Changing an antibody Fv against a transcriptional antiterminator

The target is a transcriptional antiterminator from Paraglaciecola.

Target sequence: MKCAEQDYIEIACLYKLRVELLTKNDSRIEGVARDTKYNAHKQECIVIETIERLESVPLDTIIAMRALETNPHFTLLTFSS

Starting Fv, numbered sequentially along each chain: VH: QVQLVQSGAEVKKPGASVKVSCKASGYTFTDHFMHWVRQAPGQGLEWIGKIDPEDGETHFNQKFEDRATLTVDRSTSTVYMELSSLRSEDTAVYYCAKAENLAMDYWGQGTTVTVSS VL: DIQMTQSPSSLSASVGDRVTITCRTSGNVYGYLAWYQQKPGKAPKLLIYNADNLEDAVPSRFSGSGSGTDYTLTISSLQPEDFATYYCQHAYNSPQTFGGGTKVEIK

A model of the two together, with the target as the first chain:
């Protein structure tokens, strides 16, 4: 993940933006960006608060992030691996 | 310099199968989906499917799901598309294309497949 | 499946004209939309991704806009090398379908 892409992950968490993540397996995860943390396999993850639970999503599996609310930083971002 | 080099033209009879190869270079092969798209003579572009070269996971247009197979050989950075039970309407140019930003930023030169009796 | 309808299917224009091509989708694609140029006998070439992002090395006379179900490719001042067929394509879900194409011809 490039430095600029990492900055947008951090912005989403800082402002607790509602986002939709698209992962490599065409799965979608929707919720509020909360924080970043490392999992037990030392992968950096974004923590998403969904309706039911907190989900940790490894950053290297994310191929797109879409803002679900208007903000000055982004609307739709795609990530290079 | 990203490059996708496809195998040569094929002539097939109805009911046969064809296997087209796409050899990638100039980028990290396993970091990007590979798409397959076809174009019949005088027609538009038709999406066949995509494969993740890292784990071999595939996603297909339902139209092709029962006849198309996508595979990878990571050691040669090559993707293969096989289409079985060929019909005359499968006559087309078949393209592989590298994903970037959920779009197809580099394309192979195309492989003409002709299906005739 | 999301259907992609391009308008017009063809148009004739002169060098220097402003050209507008539209792509209407049967369901919201949320900006997951790309535009391609194809010349006869050649593979398509990516112009625009994510609805309005210009691909590297693509001339700035090309631009994309739109949201929801309505998207537009604009060529601000048509050049001789821009006579081609243009396709939209969504990347929201599978199948990642293409529009029917718009042929831009010399008047």
């Amino acid at each position: 993940m490039k430095c600029a892409e990492q900055d947008y992950i951090e912005i989403a968490c800082l402002y607790k933006l509602r986002v939709e993540l698209l992962t490599k397996n065409d799965s979608r995860i929707e919720g509020v960006a909360r924080d970043t943390k490392y999992n037990a396999h030392k992968q950096e993850c974004i923590v998403i608060e969904t309706i039911e639970r907190l989900e940790s999503v490894p950053l290297d599996t994310i191929i797109a992030m879409r803002a679900l609310e208007t903000n000055p930083h982004f609307t739709l971002l795609t990530f290079s691996s | 310099q990203v490059q996708l080099v496809q195998s040569g033209a094929e002539v097939k009879k109805p009911g046969a199968s064809v296997k087209v190869s796409c050899k990638a270079s100039g980028y990290t092969f396993t970091d990007h989906f590979m798409h397959w798209v076809r174009q019949a003579p005088g027609q538009g572009l038709e999406w066949i499917g995509k494969i993740d070269p890292e784990d071999g996971e595939t996603h297909f247009n339902q139209k092709f799901e029962d006849r198309a197979t996508l595979t990878v050989d990571r050691s040669t950075s090559t993707v293969y598309m096989e289409l079985s039970s060929l019909r005359s309407e499968d006559t087309a140019v078949y393209y592989c294309a590298k994903a970037e930003n959920l779009a197809m930023d580099y394309w192979g030169q195309g492989t003409t497949v002709t299906v005739s009796s | 499946d999301i259907q992609m309808t391009q308008s017009p299917s063809s148009l004739s224009a002169s060098v220097g004209d402003r050209v507008t091509i539209t792509c209407r989708t049967s369901g919201n694609v949320y900006g997951y939309l790309a535009w391609y140029q194809q010349k006869p006998g050649k593979a398509p070439k990516l112009l625009i991704y994510n609805a309005d992002n210009l691909e590297d090395a693509v001339p700035s006379r090309f631009s994309g806009s739109g949201s929801g179900t309505d998207y537009t490719l604009t060529i601000s001042s048509l050049q001789p090398e821009d006579f081609a067929t243009y396709y939209c394509q969504h990347a929201y879900n599978s199948p990642q379908t293409f529009g029917g194409g718009t042929k831009v011809e010399i008047k």

Every structure here is predicted, and every change in binding is a computer model's assessment of those structures rather than a measurement.

The first step evaluates heavy-chain H59Y with light-chain Y30D/N93Y, and the result is predicted to bind far more loosely than the starting design, which remains the incumbent. Heavy-chain H59 hydrogen-bonds to target D26, light-chain Y30 rests against target R66, and light-chain N93 only grazes target R28. An aspartate might seem a natural partner for arginine, but it gives up the broad ring surface of tyrosine. The variant cannot be placed reliably on the target, so its new contacts are unknown.

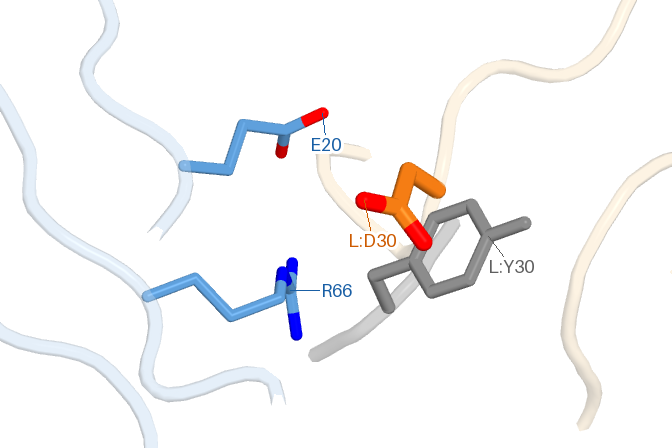
Light-chain Y30D, with the old side chain in gray, the new one in orange, and target E20 and R66 in blue. In every panel, a dashed line is a polar contact in that particular model; some don't hold up in repeat predictions, and the text doesn't count them.

The binder is next changed by light-chain Y30S/Y32F. What follows for predicted binding is severe impairment. Light-chain Y30 lies against target R66, and light-chain Y32 covers target A64 and L76. Serine removes one ring, while phenylalanine keeps the other but drops its hydroxyl. Either loss could matter, and there is no trustworthy model of the complex to separate them.

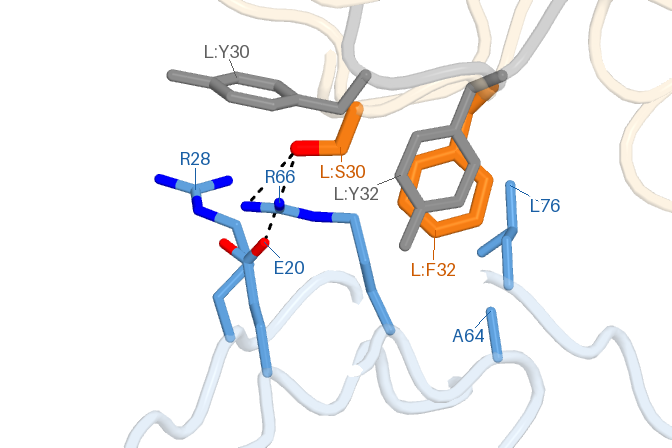
Light-chain Y30S/Y32F near target A64, R66 and L76.

Owing to heavy-chain F33H/H59E with light-chain Y49N, the modelled complex weakens greatly. In the incumbent, heavy-chain F33 leans on target K24, heavy-chain H59 bonds to target D26, and light-chain Y49, in the framework, skims target T78. The new arrangement is uncertain, but a glutamate beside target D26 would plausibly turn a hydrogen bond into charge repulsion.

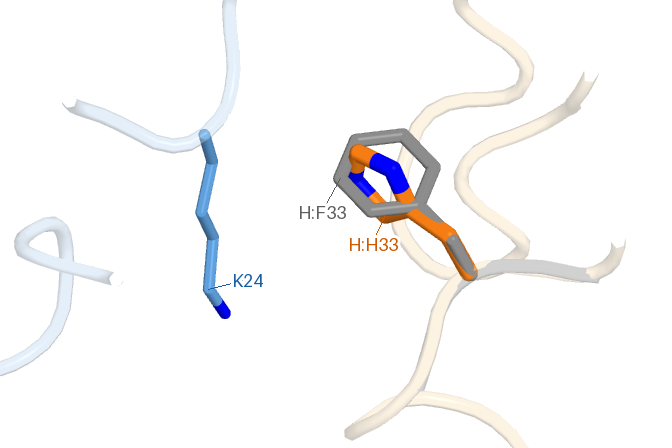
Heavy-chain F33H beside target K24, overlaid on the earlier design's pose.

Now heavy-chain N101T with light-chain N93D is evaluated, and the resulting binder is expected to be much looser than the incumbent. Heavy-chain N101, in CDR-H3, touches and hydrogen-bonds to target T78. Threonine is shorter and branches near the backbone, so it may miss that bond. Any attraction between light-chain D93 and nearby target R28 is apparently not enough, though the variant's geometry is unresolved.

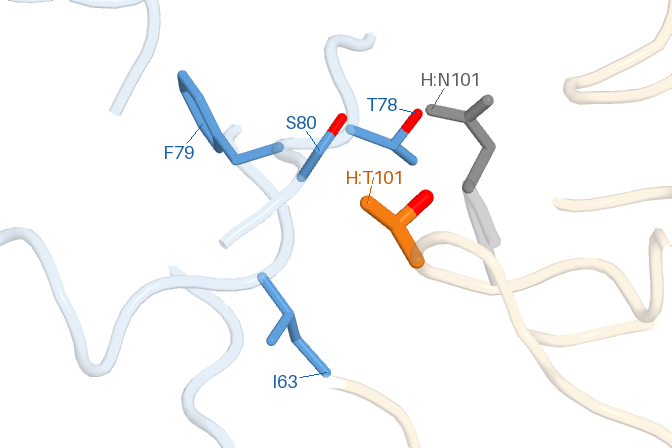
Heavy-chain N101T near target T78, F79 and S80, overlaid on the earlier design's pose.

The binder is changed by heavy-chain E54L with light-chain S94T. A large loss of computed binding follows. Heavy-chain E54 forms a salt bridge with target K24, which leucine cannot do. Light-chain S94 hydrogen-bonds to target D26, and threonine keeps the hydroxyl but adds a methyl that could crowd it. Without a dependable structure, neither change can be singled out.

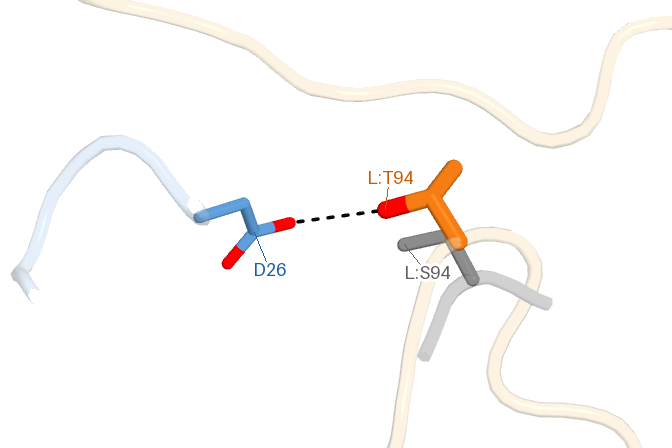
Light-chain S94T beside target D26.

Owing to heavy-chain E100D/N101K with light-chain Y92F, the complex is predicted to strengthen, and this design becomes the incumbent. Heavy-chain E100 hardly reaches target S80, whereas the shorter aspartate hydrogen-bonds to it. Heavy-chain K101 still lies against target T78, now with a hydrogen bond involving backbone, and adds a backbone-to-backbone bond with target F79. Light-chain F92 keeps the tyrosine's contact and backbone hydrogen bond with target R28.

Nearby, heavy-chain H32 settles against target S80 and S81, while heavy-chain D31 draws back from target S81 and heavy-chain L102 from target L22. A closer fit to the target's C-terminal stretch is the likely benefit, although this step isolates no single change.

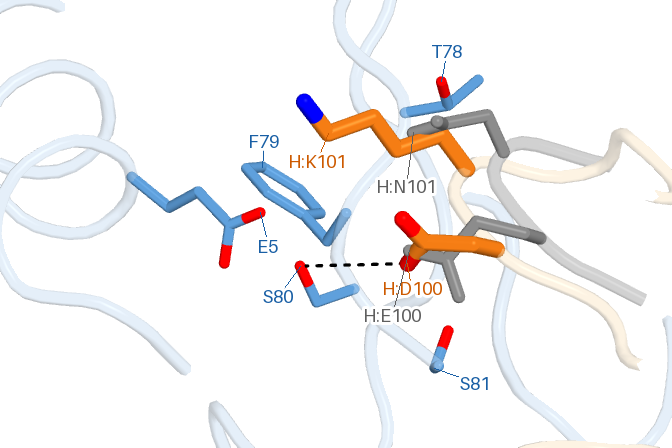
Heavy-chain E100D/N101K with target E5, T78, F79, S80 and S81.

The next step evaluates heavy-chain L102N with light-chain N50D, giving a far looser predicted binder than the new incumbent. Both original residues press against target T78, and light-chain N50 also hydrogen-bonds to it. The variant has no reliable placement, but making the leucine polar and the amide charged probably raises the cost of shedding water around this threonine.

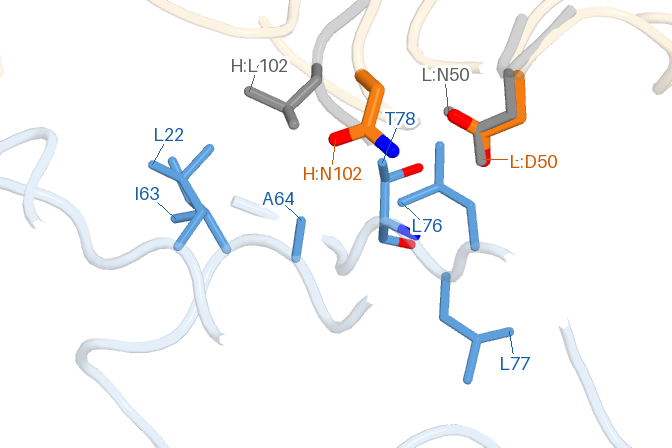
Heavy-chain L102N and light-chain N50D near target L22, L76 and T78, overlaid on the earlier design's pose.

The binder is changed by light-chain N93T alone. Predicted binding is badly impaired, and the model no longer settles on a bound arrangement. This CDR-L3 asparagine only brushes target R28, so the contacts do not explain the result. It may help shape the loop that presents light-chain F92 and S94.

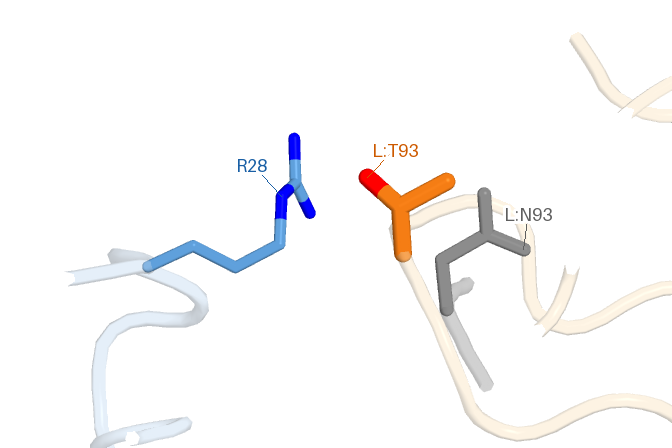
Light-chain N93T beside target R28.

Owing to heavy-chain H59N/L102I, the computed complex weakens sharply. Heavy-chain H59 lies across target N25 and D26 and hydrogen-bonds to the latter, while heavy-chain L102 meets target T78. Asparagine can still form hydrogen bonds and isoleucine is still hydrophobic, which suggests that shape matters at one or both sites. The new contacts cannot be established.

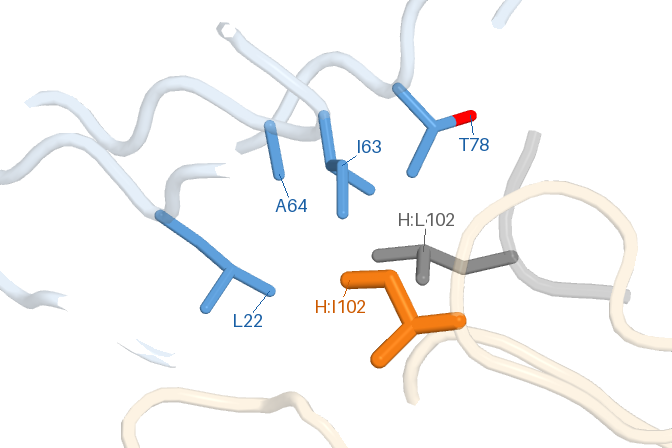
Heavy-chain L102I with target L22, I63, A64 and T78.

Here heavy-chain D31Y/K101N with light-chain Y32L is evaluated, and the result is expected to bind much more loosely than the incumbent. Heavy-chain D31 is marginal to target S80 and S81, but heavy-chain K101 bonds to target T78 and F79, and light-chain Y32 spans target A64, L76 and T78. Restoring asparagine may disturb those bonds, and leucine may cover less than a flat ring. Both are inferences, since the variant's position is uncertain.

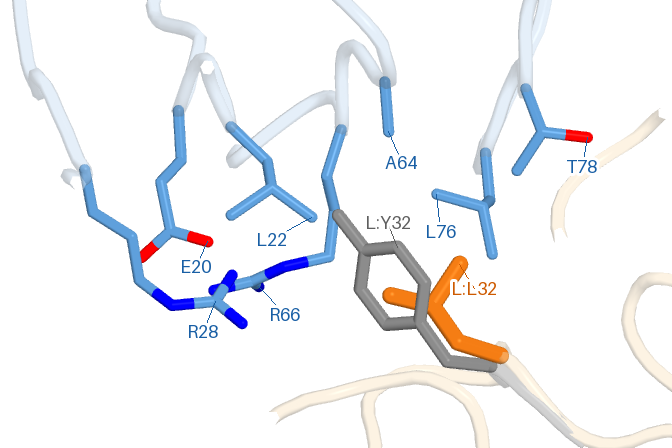
Light-chain Y32L near target A64, L76 and T78, overlaid on the earlier design's pose.

The binder is changed by light-chain G31L/L33F. What follows for predicted binding is enhancement, and both changes are carried forward. Light-chain G31, in CDR-L1, scarcely meets target L76, whereas leucine reaches both target T75 and L76. Light-chain position 33 makes no lasting target contact before or after, and heavy-chain L102 regains target L22. Added nonpolar contact is a reasonable explanation, though the phenylalanine could contribute by adjusting the loop from within.

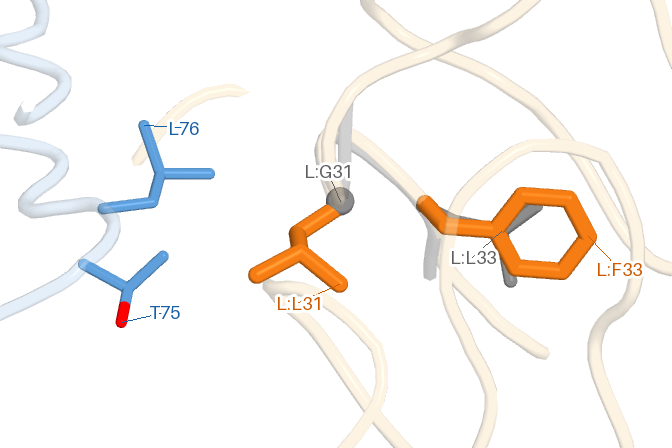
Light-chain G31L/L33F with target T75 and L76.

Owing to light-chain Y49P, the modelled complex weakens drastically and loses any well-defined arrangement. This framework tyrosine has only a glancing contact with target T78, but it directly precedes light-chain N50, which bonds to that residue. Proline removes both the ring and a backbone hydrogen-bond donor, so it may distort the base of CDR-L2.

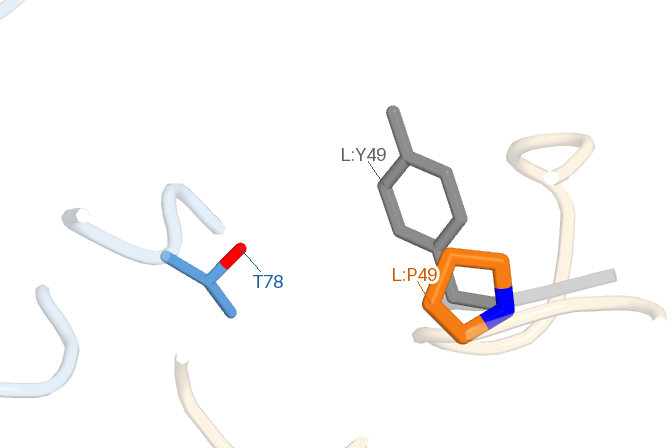
Light-chain Y49P near target T78.

It is light-chain N53I that is evaluated next, and the resulting binder is predicted to be tighter than the incumbent, which it replaces. Neither side chain at this CDR-L2 position holds a steady contact with the target. Elsewhere, heavy-chain L102 loses target L22 and light-chain L31 loses target L76. The contacts therefore do not account for the gain.

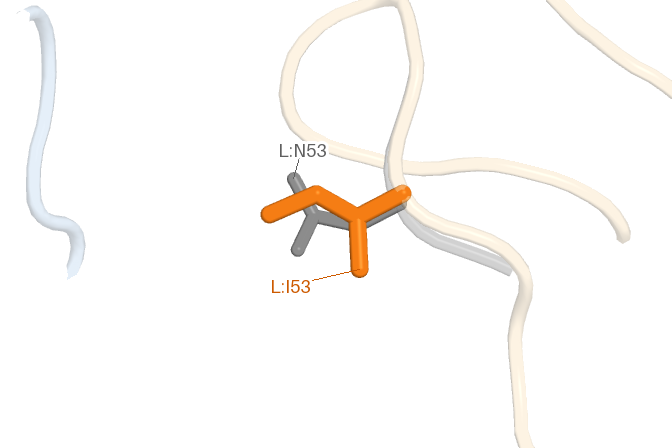
Light-chain N53I, with no target residue close enough to be drawn.

The binder is changed by heavy-chain D100H. A large impairment of computed binding follows. The aspartate's hydrogen bond to target S80 disappears, and histidine makes only faint contact there. Target S81 also loses its contact with heavy-chain H32 and its backbone bond with heavy-chain F33. There are gains: heavy-chain K101 forms a salt bridge with target E5 and a bond to the backbone of target T78, and heavy-chain E57 meets target N25. These do not compensate, which suggests that holding the target's terminal serines matters more.

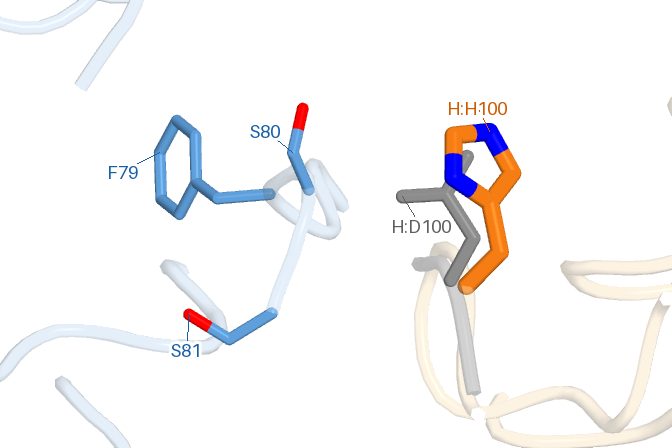
Heavy-chain D100H with target F79, S80 and S81.

With light-chain F92Y, the predicted complex stays about as strong as before, and the incumbent keeps its phenylalanine. Both rings lie against target R28, and the backbone hydrogen bond persists, so the hydroxyl seems dispensable. This reversal also suggests that the earlier gain involving light-chain Y92F came mainly from the accompanying heavy-chain E100D/N101K.

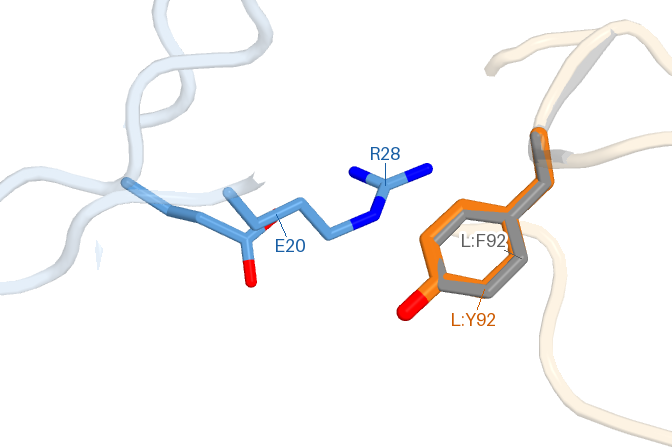
Light-chain F92Y with target E20 and R28.

The next step evaluates heavy-chain H32S/F33E/L102S, and the result is a far looser predicted binder than the incumbent. Heavy-chain H32 contacts target S80 and S81, heavy-chain F33 rests on target K24 and bonds through its backbone to target S81, and heavy-chain L102 meets target T78. Glutamate could in principle pair with the lysine, but removing two rings and a leucine probably strips away too much surface. No reliable structure emerges to check this.

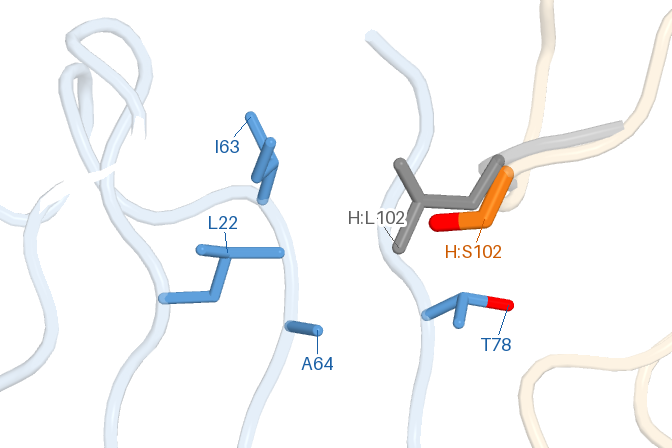
Heavy-chain L102S near target L22, I63, A64 and T78, overlaid on the earlier design's pose.

The binder is changed by heavy-chain D31T/D100G with light-chain N50F. Expected binding falls steeply, and the bound geometry is uncertain. Heavy-chain D31 is peripheral, but heavy-chain D100 hydrogen-bonds to target S80 and light-chain N50 to target T78. Neither glycine nor phenylalanine offers a side chain able to replace those bonds, a plausible source of the loss.

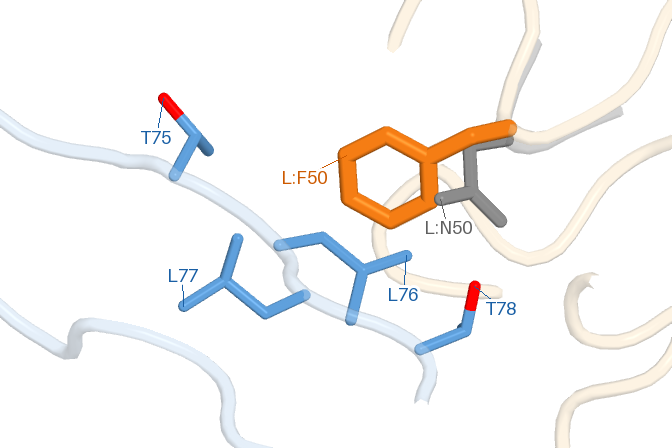
Light-chain N50F near target T75, L76, L77 and T78, overlaid on the earlier design's pose.

Owing to light-chain Y32V/S94R, the complex is predicted to weaken greatly. Valine is probably too short to cover target A64 and L76 as the tyrosine does. Arginine complements the charge of target D26, but may not fit where a small serine makes the hydrogen bond. The variant's own contacts remain undetermined.

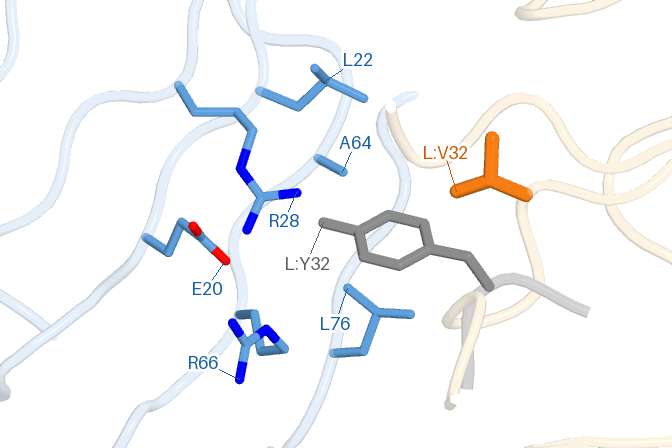
Light-chain Y32V with target A64, R66 and L76 among the surrounding residues.

The best design overall carries heavy-chain E100D/N101K and light-chain G31L/L33F/N53I/Y92F. It is predicted to bind far better than the start, and its interface is modelled with confidence.

Final Fv: VH: QVQLVQSGAEVKKPGASVKVSCKASGYTFTDHFMHWVRQAPGQGLEWIGKIDPEDGETHFNQKFEDRATLTVDRSTSTVYMELSSLRSEDTAVYYCAKADKLAMDYWGQGTTVTVSS VL: DIQMTQSPSSLSASVGDRVTITCRTSGNVYLYFAWYQQKPGKAPKLLIYNADILEDAVPSRFSGSGSGTDYTLTISSLQPEDFATYYCQHAFNSPQTFGGGTKVEIK

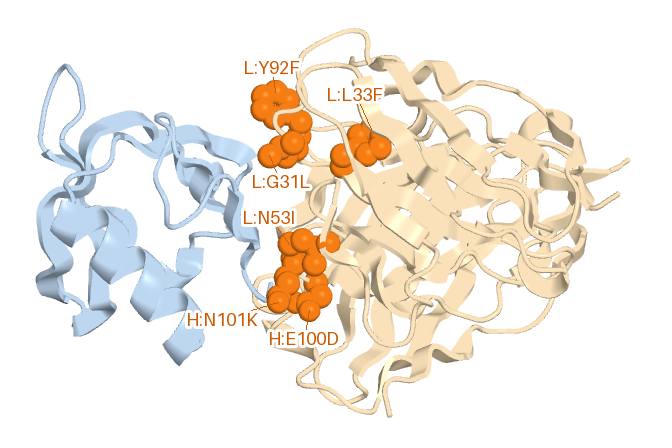
The final complex, with the target in pale blue, the binder in pale orange and the side chains that differ from the start as orange spheres.

The predictions favor a binder that holds the target's C-terminal stretch, T78 to S81, with hydrogen bonds supported by close packing. Heavy-chain position 100 does best with a short acidic side chain for target S80, alongside heavy-chain K101, which pairs with the backbone of target F79. Heavy-chain H32 and F33 hold target S81, while the neutral amide of light-chain N50 and the hydrophobic heavy-chain L102 meet target T78.

At the target's K24 to D26 loop, the favored design uses complementary charges and well-fitted polar groups. Heavy-chain D52 bridges to target K24, beside the ring of heavy-chain F33. Target D26 takes a salt bridge from heavy-chain K50 and hydrogen bonds from heavy-chain H59 and light-chain S94. Aromatic side chains at light-chain positions 30, 32 and 92 cover target R66, the A64 and L76 patch, and R28 respectively, with either phenylalanine or tyrosine serving at 92. Light-chain L31 with F33 is favored as a pair, and light-chain I53 helps for reasons the contacts leave open.

The predictions argue directly against heavy-chain D100H, light-chain Y49P and light-chain N93T. From combined changes, they also caution against shrinking the contacting rings, replacing heavy-chain L102, or disturbing the partners of target D26. Even a residue with little target contact cannot be assumed free to change.